Nanobody substitutions against primosomal replication protein N

A methionine on a helix, with acidic, basic and small polar neighbors, marks this site on primosomal replication protein N from a Burkholderiales bacterium.

Target sequence, possibly one domain of the protein: MNRMSMSGKLIGADALRHTPAGVPLVNRRLRHVSDQMEAGVARRVECEIEVIALADQAMRLSTVADGESVRLSGFLANRSRASSHIVLHVNAIDTE

Starting nanobody: QVQLVESGGGLVQAGGSLRLSCAASGSFSSIKVMGWYRQAPGKQREVVATSFERGVAYYADSVKGRFTISRDNDKNTVDLQMNNLKPEDTADYYCRAVVRSWSGTTLGYWGQGTQVTVSS

Computed backbone of the complex, before any changes:
Amino acid sequence: MNRMSMSGKLIGADALRHTPAGVPLVNRRLRHVSDQMEAGVARRVECEIEVIALADQAMRLSTVADGESVRLSGFLANRSRASSHIVLHVNAIDTE
Amino acid sequence: QVQLVESGGGLVQAGGSLRLSCAASGSFSSIKVMGWYRQAPGKQREVVATSFERGVAYYADSVKGRFTISRDNDKNTVDLQMNNLKPEDTADYYCRAVVRSWSGTTLGYWGQGTQVTVSS
């Protein structure tokens, strides 16, 4: 199973692009802040992940301004075969 | 800092046409996205049409072929030409703009809305 969901603020708005096949595509970053319980101890967690969206999800993600909150769901993959940089591939967006 | 003002709403009979307009004013370096959303009573706000940079437009399936979005970057306006209107198009219509600030970040704004009523 490879599924992830994370809430945060969208930043780093790239221009809407297209794949060679003409599918809309956008890259952004999701900045997350939360308080988590780990081994019985509360800690503040901050992290940032690159996200990519295609087709209808790209169109929707492109309309979200910097600093606006979303919950994104999808799967994780390397940016490329030669990279260990992880990207979230978005398949669901909740702007609520 | 940025204000969106909608106009063009009203009452029209089914099969008729209306043209909505939205003007953006205030301090920004450019407009990334302008578009139209709508909300019918008891329903969630939904996208109608969006105009992206470089002339790319997106339409909801329910309005394709009937509605046309157009954008004037010199006037910072976006228009929605609505043809062959149906009673199910009745809603409050909201303008949205996503602008680039002078620092390079983006900021989102909503208009106050304009009512469109399509009678049978």
């Amino acid at each position: 199973m490879n599924r992830m969901s994370m809430s945060g603020k969208l930043i780093g708005a790239d221009a809407l692009r297209h794949t060679p096949a003409g599918v809309p595509l956008v890259n952004r970053r999701l900045r997350h802040v939360s308080d988590q319980m780990e081994a019985g101890v509360a800690r503040r967690v901050e992290c940032e992940i690159e996200v990519i969206a295609l087709a209808d999800q790209a169109m929707r993600l492109s309309t979200v301004a910097d600093g606006e909150s979303v919950r994104l769901s999808g799967f994780l993959a390397n940016r490329s075969r030669a990279s260990s940089h992880i990207v979230l591939h978005v398949n669901a967006i909740d702007t609520e | 800092q940025v204000q969106l003002v909608e106009s063009g709403g009203g009452l029209v009979q089914a099969g008729g046409s209306l043209r909505l307009s939205c003007a953006a004013s205030g301090s920004f370096s450019s407009i990334k996205v302008m578009g139209w959303y709508r909300q019918a009573p008891g329903k969630q706000r939904e996208v109608v049409a969006t105009s992206f940079e470089r002339g790319v437009a997106y339409y909801a399936d329910s309005v394709k072929g009937r509605f046309t979005i157009s954008r004037d970057n010199d006037k910072n306006t976006v228009d929605l030409q609505m043809n062959n209107l149906k009673p199910e198009d009745t809603a409050d219509y909201y303008c949205r703009a996503v602008v680039r600030s002078w620092s390079g970040t983006t900021l989102g704004y909503w208009g106050q809305g304009t009512q469109v009523t399509v009678s049978s």

All structures and binding outcomes here are computed predictions, not measurements. Numbering is sequential along each chain.

At the start, binder F52 and Y58 in CDR2 rest against that methionine, target M59. CDR1 approaches target S62, while CDR3 reaches from target T63 across the loop containing D66 to E68. Each variant is built on the best design so far, the incumbent.

1. T to H at position 105 replaces a CDR3 threonine that only grazes target D66. Carrying it, the nanobody is predicted to be a weaker binder than the incumbent. No reliable pose emerges, and so light an original contact does not explain the loss.

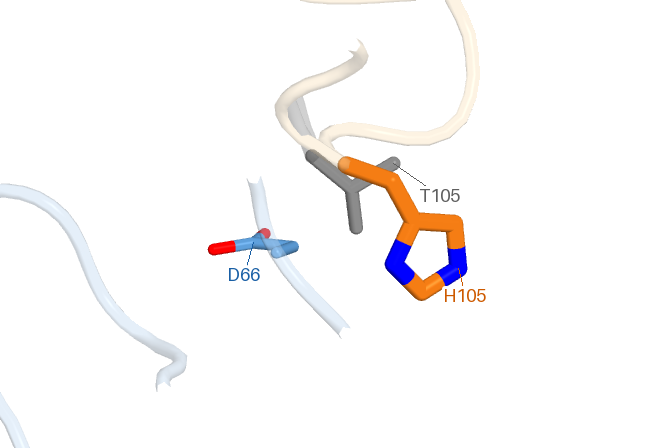
T to H at position 105 near target D66, with the old side chain gray, the new one orange and target residues blue. Each close-up shows one of several predicted models, with close polar atoms joined by dashes; the text counts only contacts that most of the models share.

2. V to N at position 33 changes a CDR1 valine in marginal contact with target S62 and T63. For this variant, the modelled interface binds better, and it becomes the incumbent. N33 hydrogen-bonds to the S62 backbone and rests against T63, probably benefiting from an amide that can pair with the helix backbone as valine cannot. Binder T50 also gains contact with target T63, and binder Y58 with target D56.

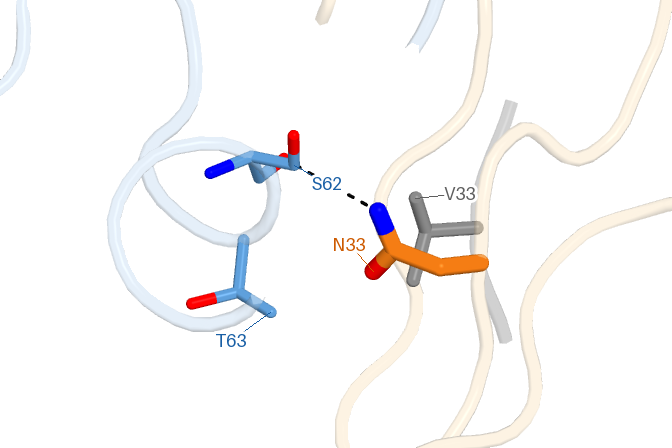
V to N at position 33, with target S62 and T63.

3. A to L at position 57 enlarges a CDR2 residue that brushes target M59. For predicted binding, the substitution is neutral, and it is not kept. Leucine engages M59 no more than alanine does. Binder F52 gains contact with target S62, while binder N33 and T50 lose their packing against target T63.

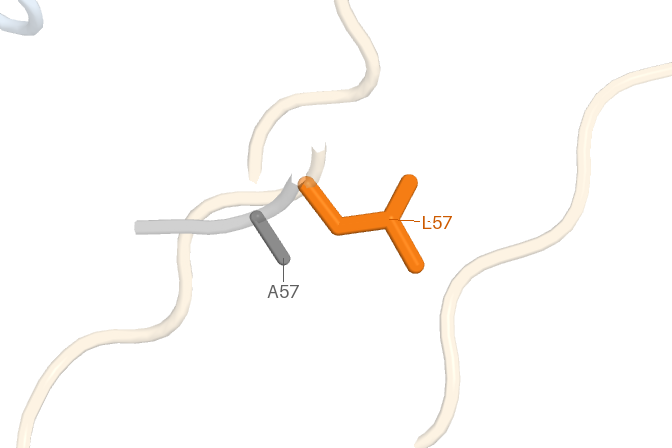
A to L at position 57, with no target residue close enough to draw.

4. T to L at position 106 replaces a CDR3 threonine that hydrogen-bonds with both the backbone and side chain of target D66. Checked in silico, it looks like a downgrade. The model cannot place this variant with confidence; a bulkier, nonpolar side chain may obstruct the close approach to that loop.

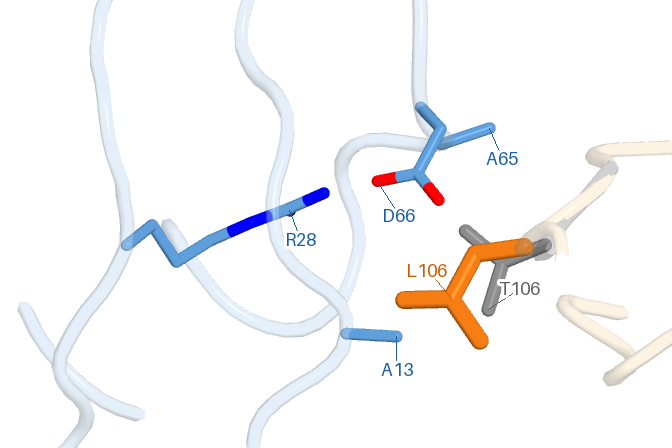
T to L at position 106, with target A13, R28, A65 and D66.

5. N to Q at position 33 comes with T to Y at position 105. Binder N33 bonds to the backbone of target S62 and touches T63, while binder T105 skims target D66. With both substitutions, the nanobody is expected to bind more weakly than the incumbent. Its pose is uncertain. Glutamine may hold its amide too far out, but the effects cannot be separated.

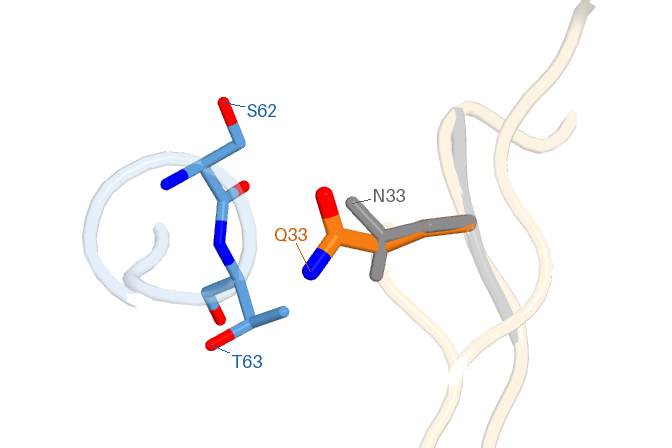
N to Q at position 33, laid onto the earlier design's pose, with target S62 and T63.

6. G to F at position 108 adds a ring where CDR3 lightly touches target A65 and E68. This variant's interface is predicted to bind far worse. No dependable pose is found, and a plausible reason is that the ring has no room beside the target loop.

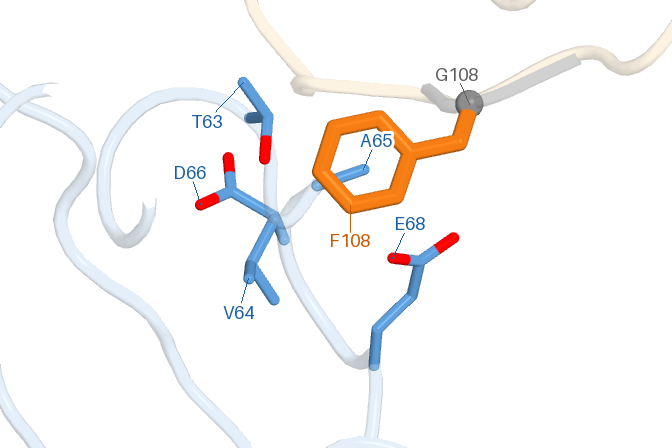
G to F at position 108, laid onto the earlier design's pose, with target T63, V64, A65, D66 and E68.

7. N to Y at position 33 exchanges the amide contacting target S62 and T63 for an aromatic ring. For computed binding, this is strongly detrimental. The model settles on no clear pose, perhaps because tyrosine is too large to sit so near the helix.

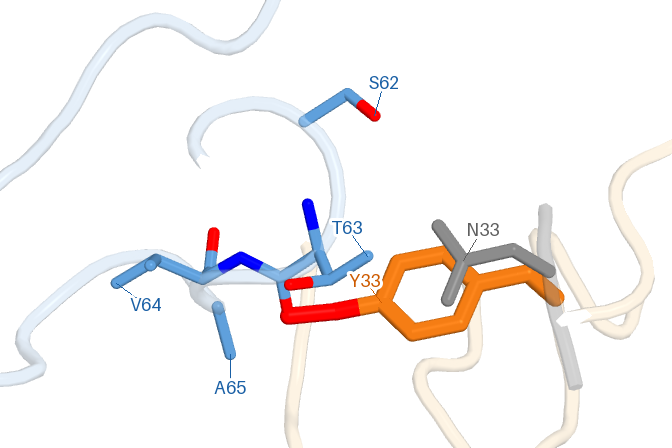
N to Y at position 33, with target S62, T63, V64 and A65.

8. R to K at position 96 alters the CDR3 arginine that hydrogen-bonds to the backbone of target T63 and forms a salt bridge with target E68. In silico, this looks like a step down, with no trustworthy pose. Lysine keeps the charge, which suggests that the reach and branched shape of arginine matter too.

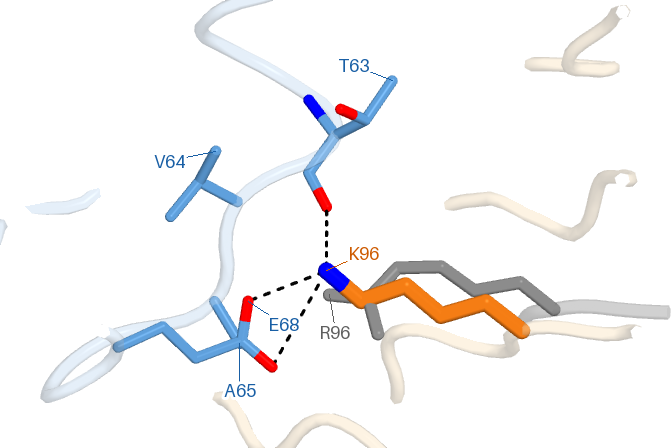
R to K at position 96, with target T63, V64, A65 and E68.

9. A to T at position 57 puts a hydroxyl on the residue at the fringe of target M59. Carrying it, the nanobody is predicted to bind about as well as the incumbent, which stays. Threonine also only grazes M59, and binder T50 loses its packing against target T63. Position 57 seems too peripheral to matter much.

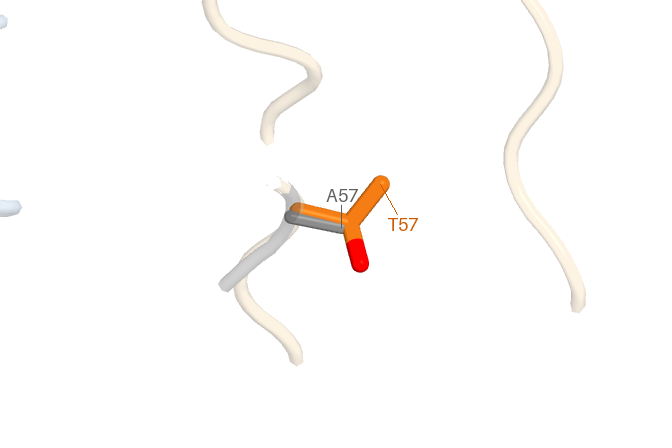
A to T at position 57, with no target residue close enough to draw.

10. N to H at position 33 and R to Y at position 96 replace the residues bonding to the target backbone at S62 and T63, the arginine also pairing with target E68. For this variant, the computed interface binds far worse. It has no credible pose. Losing those polar links is a likely cause, though the blame cannot be divided.

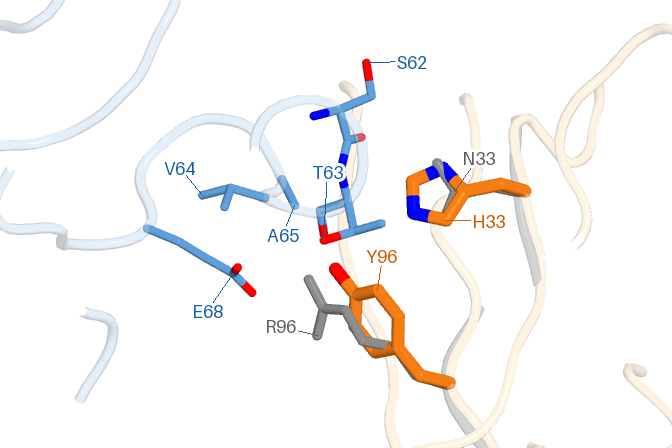
R to Y at position 96 and N to H at position 33, laid onto the earlier design's pose, with target S62, T63, V64, A65 and E68.

11. K to L at position 32 changes a CDR1 lysine lying near target R28, another positive charge. For predicted binding, this is beneficial, and the variant becomes the incumbent. L32 nestles against target D14 and A15, probably trading repulsion for useful packing. Binder F52 gains contact with target S62, and binder T106 meets target A13 but loses its backbone's hydrogen bond to target D66.

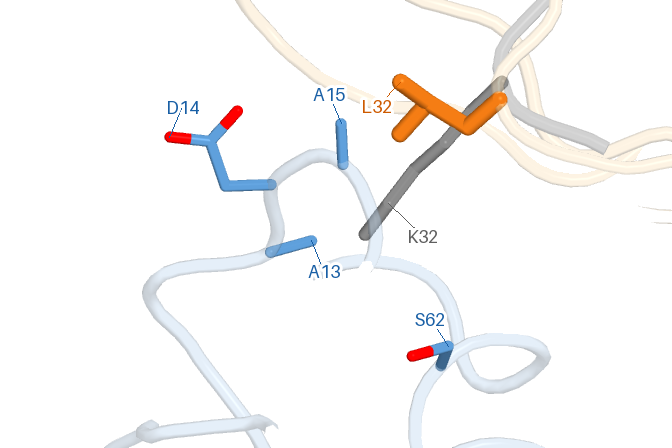
K to L at position 32, with target A13, D14, A15 and S62.

12. S to L at position 29 changes a CDR1 serine with no lasting target contact. Checked computationally, it looks like a wash, and the incumbent stays. Leucine finds no steady partner either. Binder T106 recovers its backbone bond to target D66, while binder L32 loses contact with target D14.

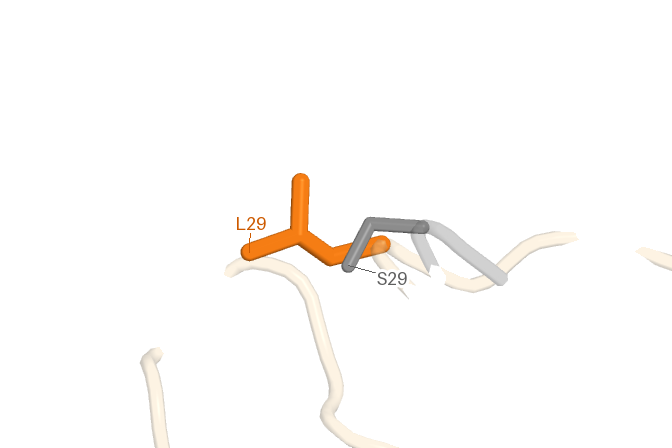
S to L at position 29, with no target residue close enough to draw.

13. L to P at position 32 comes with G to V at position 108. Binder L32 lies against target D14 and A15, and binder G108 brushes target A65 and E68. Carrying both, the nanobody is predicted to be a far weaker binder. P32 makes no stable contact, V108 just reaches target A13, and the pose shifts. Binder N33 loses target S62 and T63, binder Y37 moves its hydrogen bond from the side chain of T63 to its backbone, and binder V47 and Y58 come against T63. Proline's rigidity, valine's bulk or both could be responsible.

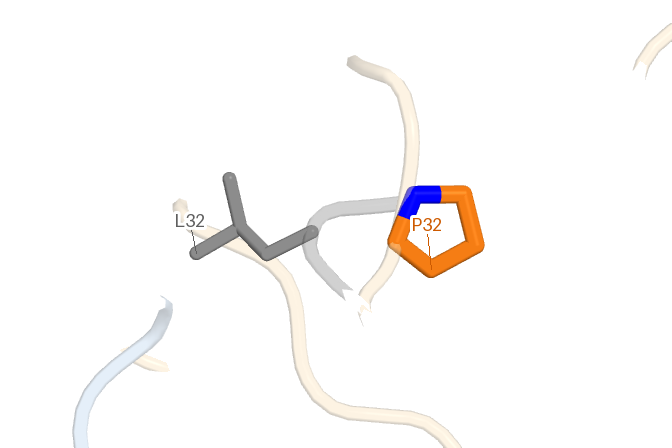
L to P at position 32, with the old binder laid onto the new pose and no target residue close enough to draw.

14. S to L at position 29 comes with T to G at position 106. Binder S29 has no steady partner, while binder T106 touches target A13 and hydrogen-bonds with target D66. For this variant, the modelled interface binds far better, and both substitutions enter the incumbent. The G106 backbone bonds to the backbone and side chain of D66. Binder T105 now presses against D66 and binder L32 against A13, although binder V98 loses target A65. L29 remains unengaged and is neutral alone, so glycine is the likely source of the gain, perhaps by letting the backbones fit together more closely.

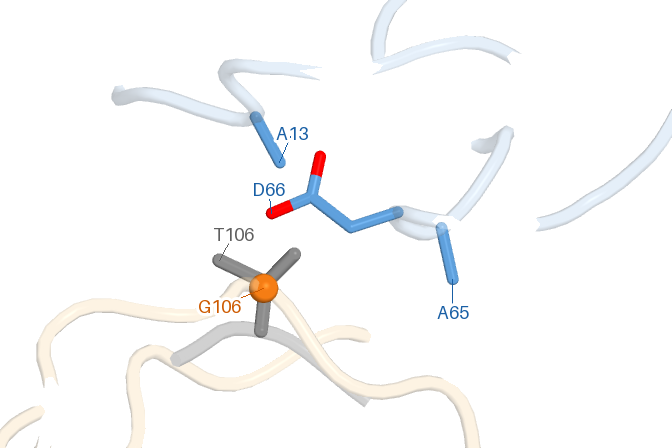
T to G at position 106, with target A13, A65 and D66.

15. F to L at position 52 replaces the CDR2 ring lying on target L16 and M59. For modelled binding, the substitution is detrimental. Leucine touches the same residues but may cover them less fully. Binder Y58 also loses target D56, while binder V98 regains target A65.

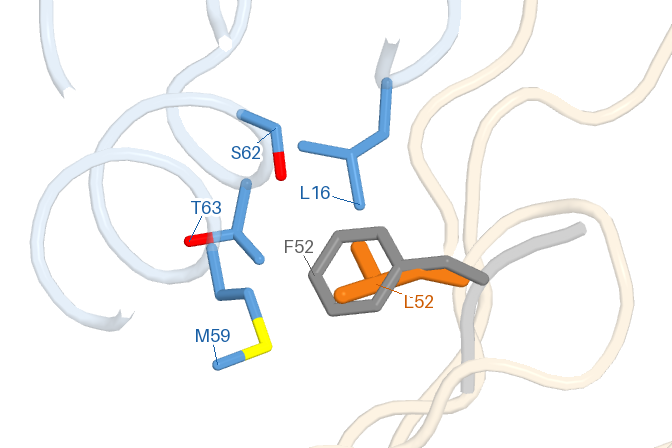
F to L at position 52, with target L16, M59, S62 and T63.

16. N to T at position 33 shortens the residue that bonds to target S62 and rests on T63. Evaluated in silico, it looks like a downgrade. Threonine only grazes both, as valine does, suggesting that polarity without asparagine's reach is insufficient. Binder Y58 loses target R60, and binder V98 regains target A65.

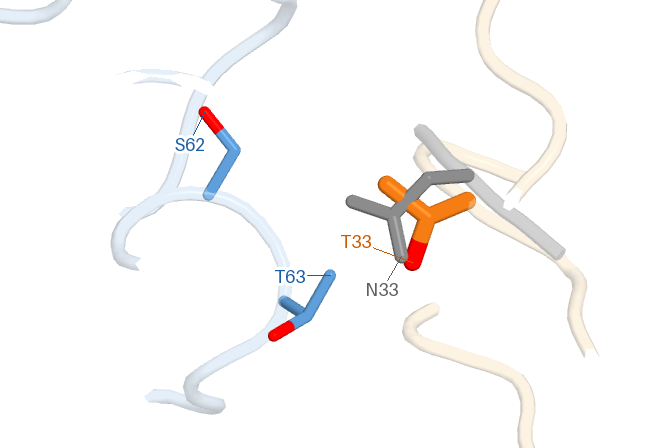
N to T at position 33, with target S62 and T63.

17. R to L at position 96 puts a hydrocarbon in place of the arginine linking target T63 and E68. Carrying it, the nanobody is expected to bind far more weakly than the incumbent. L96 scarcely reaches T63, and binder N33 no longer packs there. The missing salt bridge and hydrogen bond probably account for the drop.

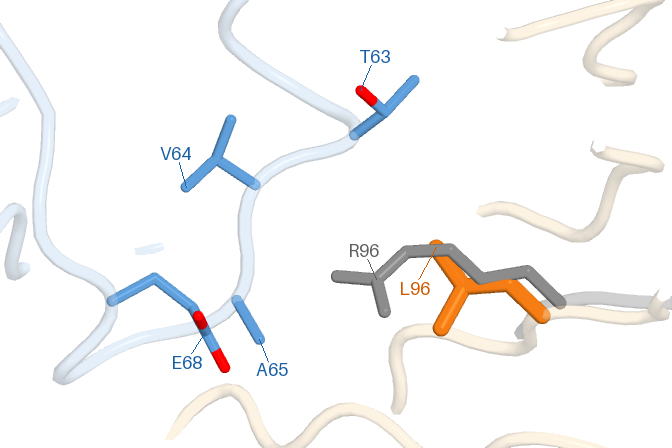
R to L at position 96, with target T63, V64, A65 and E68.

The best design overall is variant 14, which differs from the start by L29, L32, N33 and G106. Its interface is confidently modelled, and it is predicted to bind far better than the starting nanobody.

Final sequence: QVQLVESGGGLVQAGGSLRLSCAASGSFLSILNMGWYRQAPGKQREVVATSFERGVAYYADSVKGRFTISRDNDKNTVDLQMNNLKPEDTADYYCRAVVRSWSGTGLGYWGQGTQVTVSS

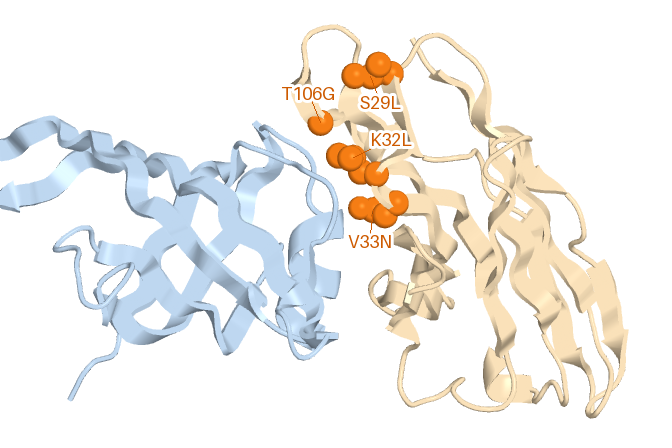
The whole final complex, with the target pale blue, the binder pale orange and side chains that differ from the start as orange spheres.

The predictions favor a binder that pairs closely with this target's backbone. That means asparagine at 33 for target S62, arginine at 96 for target T63 and the charge of E68, and glycine at 106 alongside target D66. Around these, they favor leucine at 32 against target A13 to A15 and phenylalanine at 52 over target L16 and M59. In the final model, binder Y37, T50 and V98 also surround target T63, binder Y58 lies along the helix, and binder R100 forms a salt bridge with target D14, though none of these is varied.

The predictions argue against lysine at 32 near target R28, against even conservative replacements for binder N33 or R96, and against added bulk at binder positions 105, 106 and 108. The substitutions tried alone at the peripheral positions 29 and 57 make little predicted difference.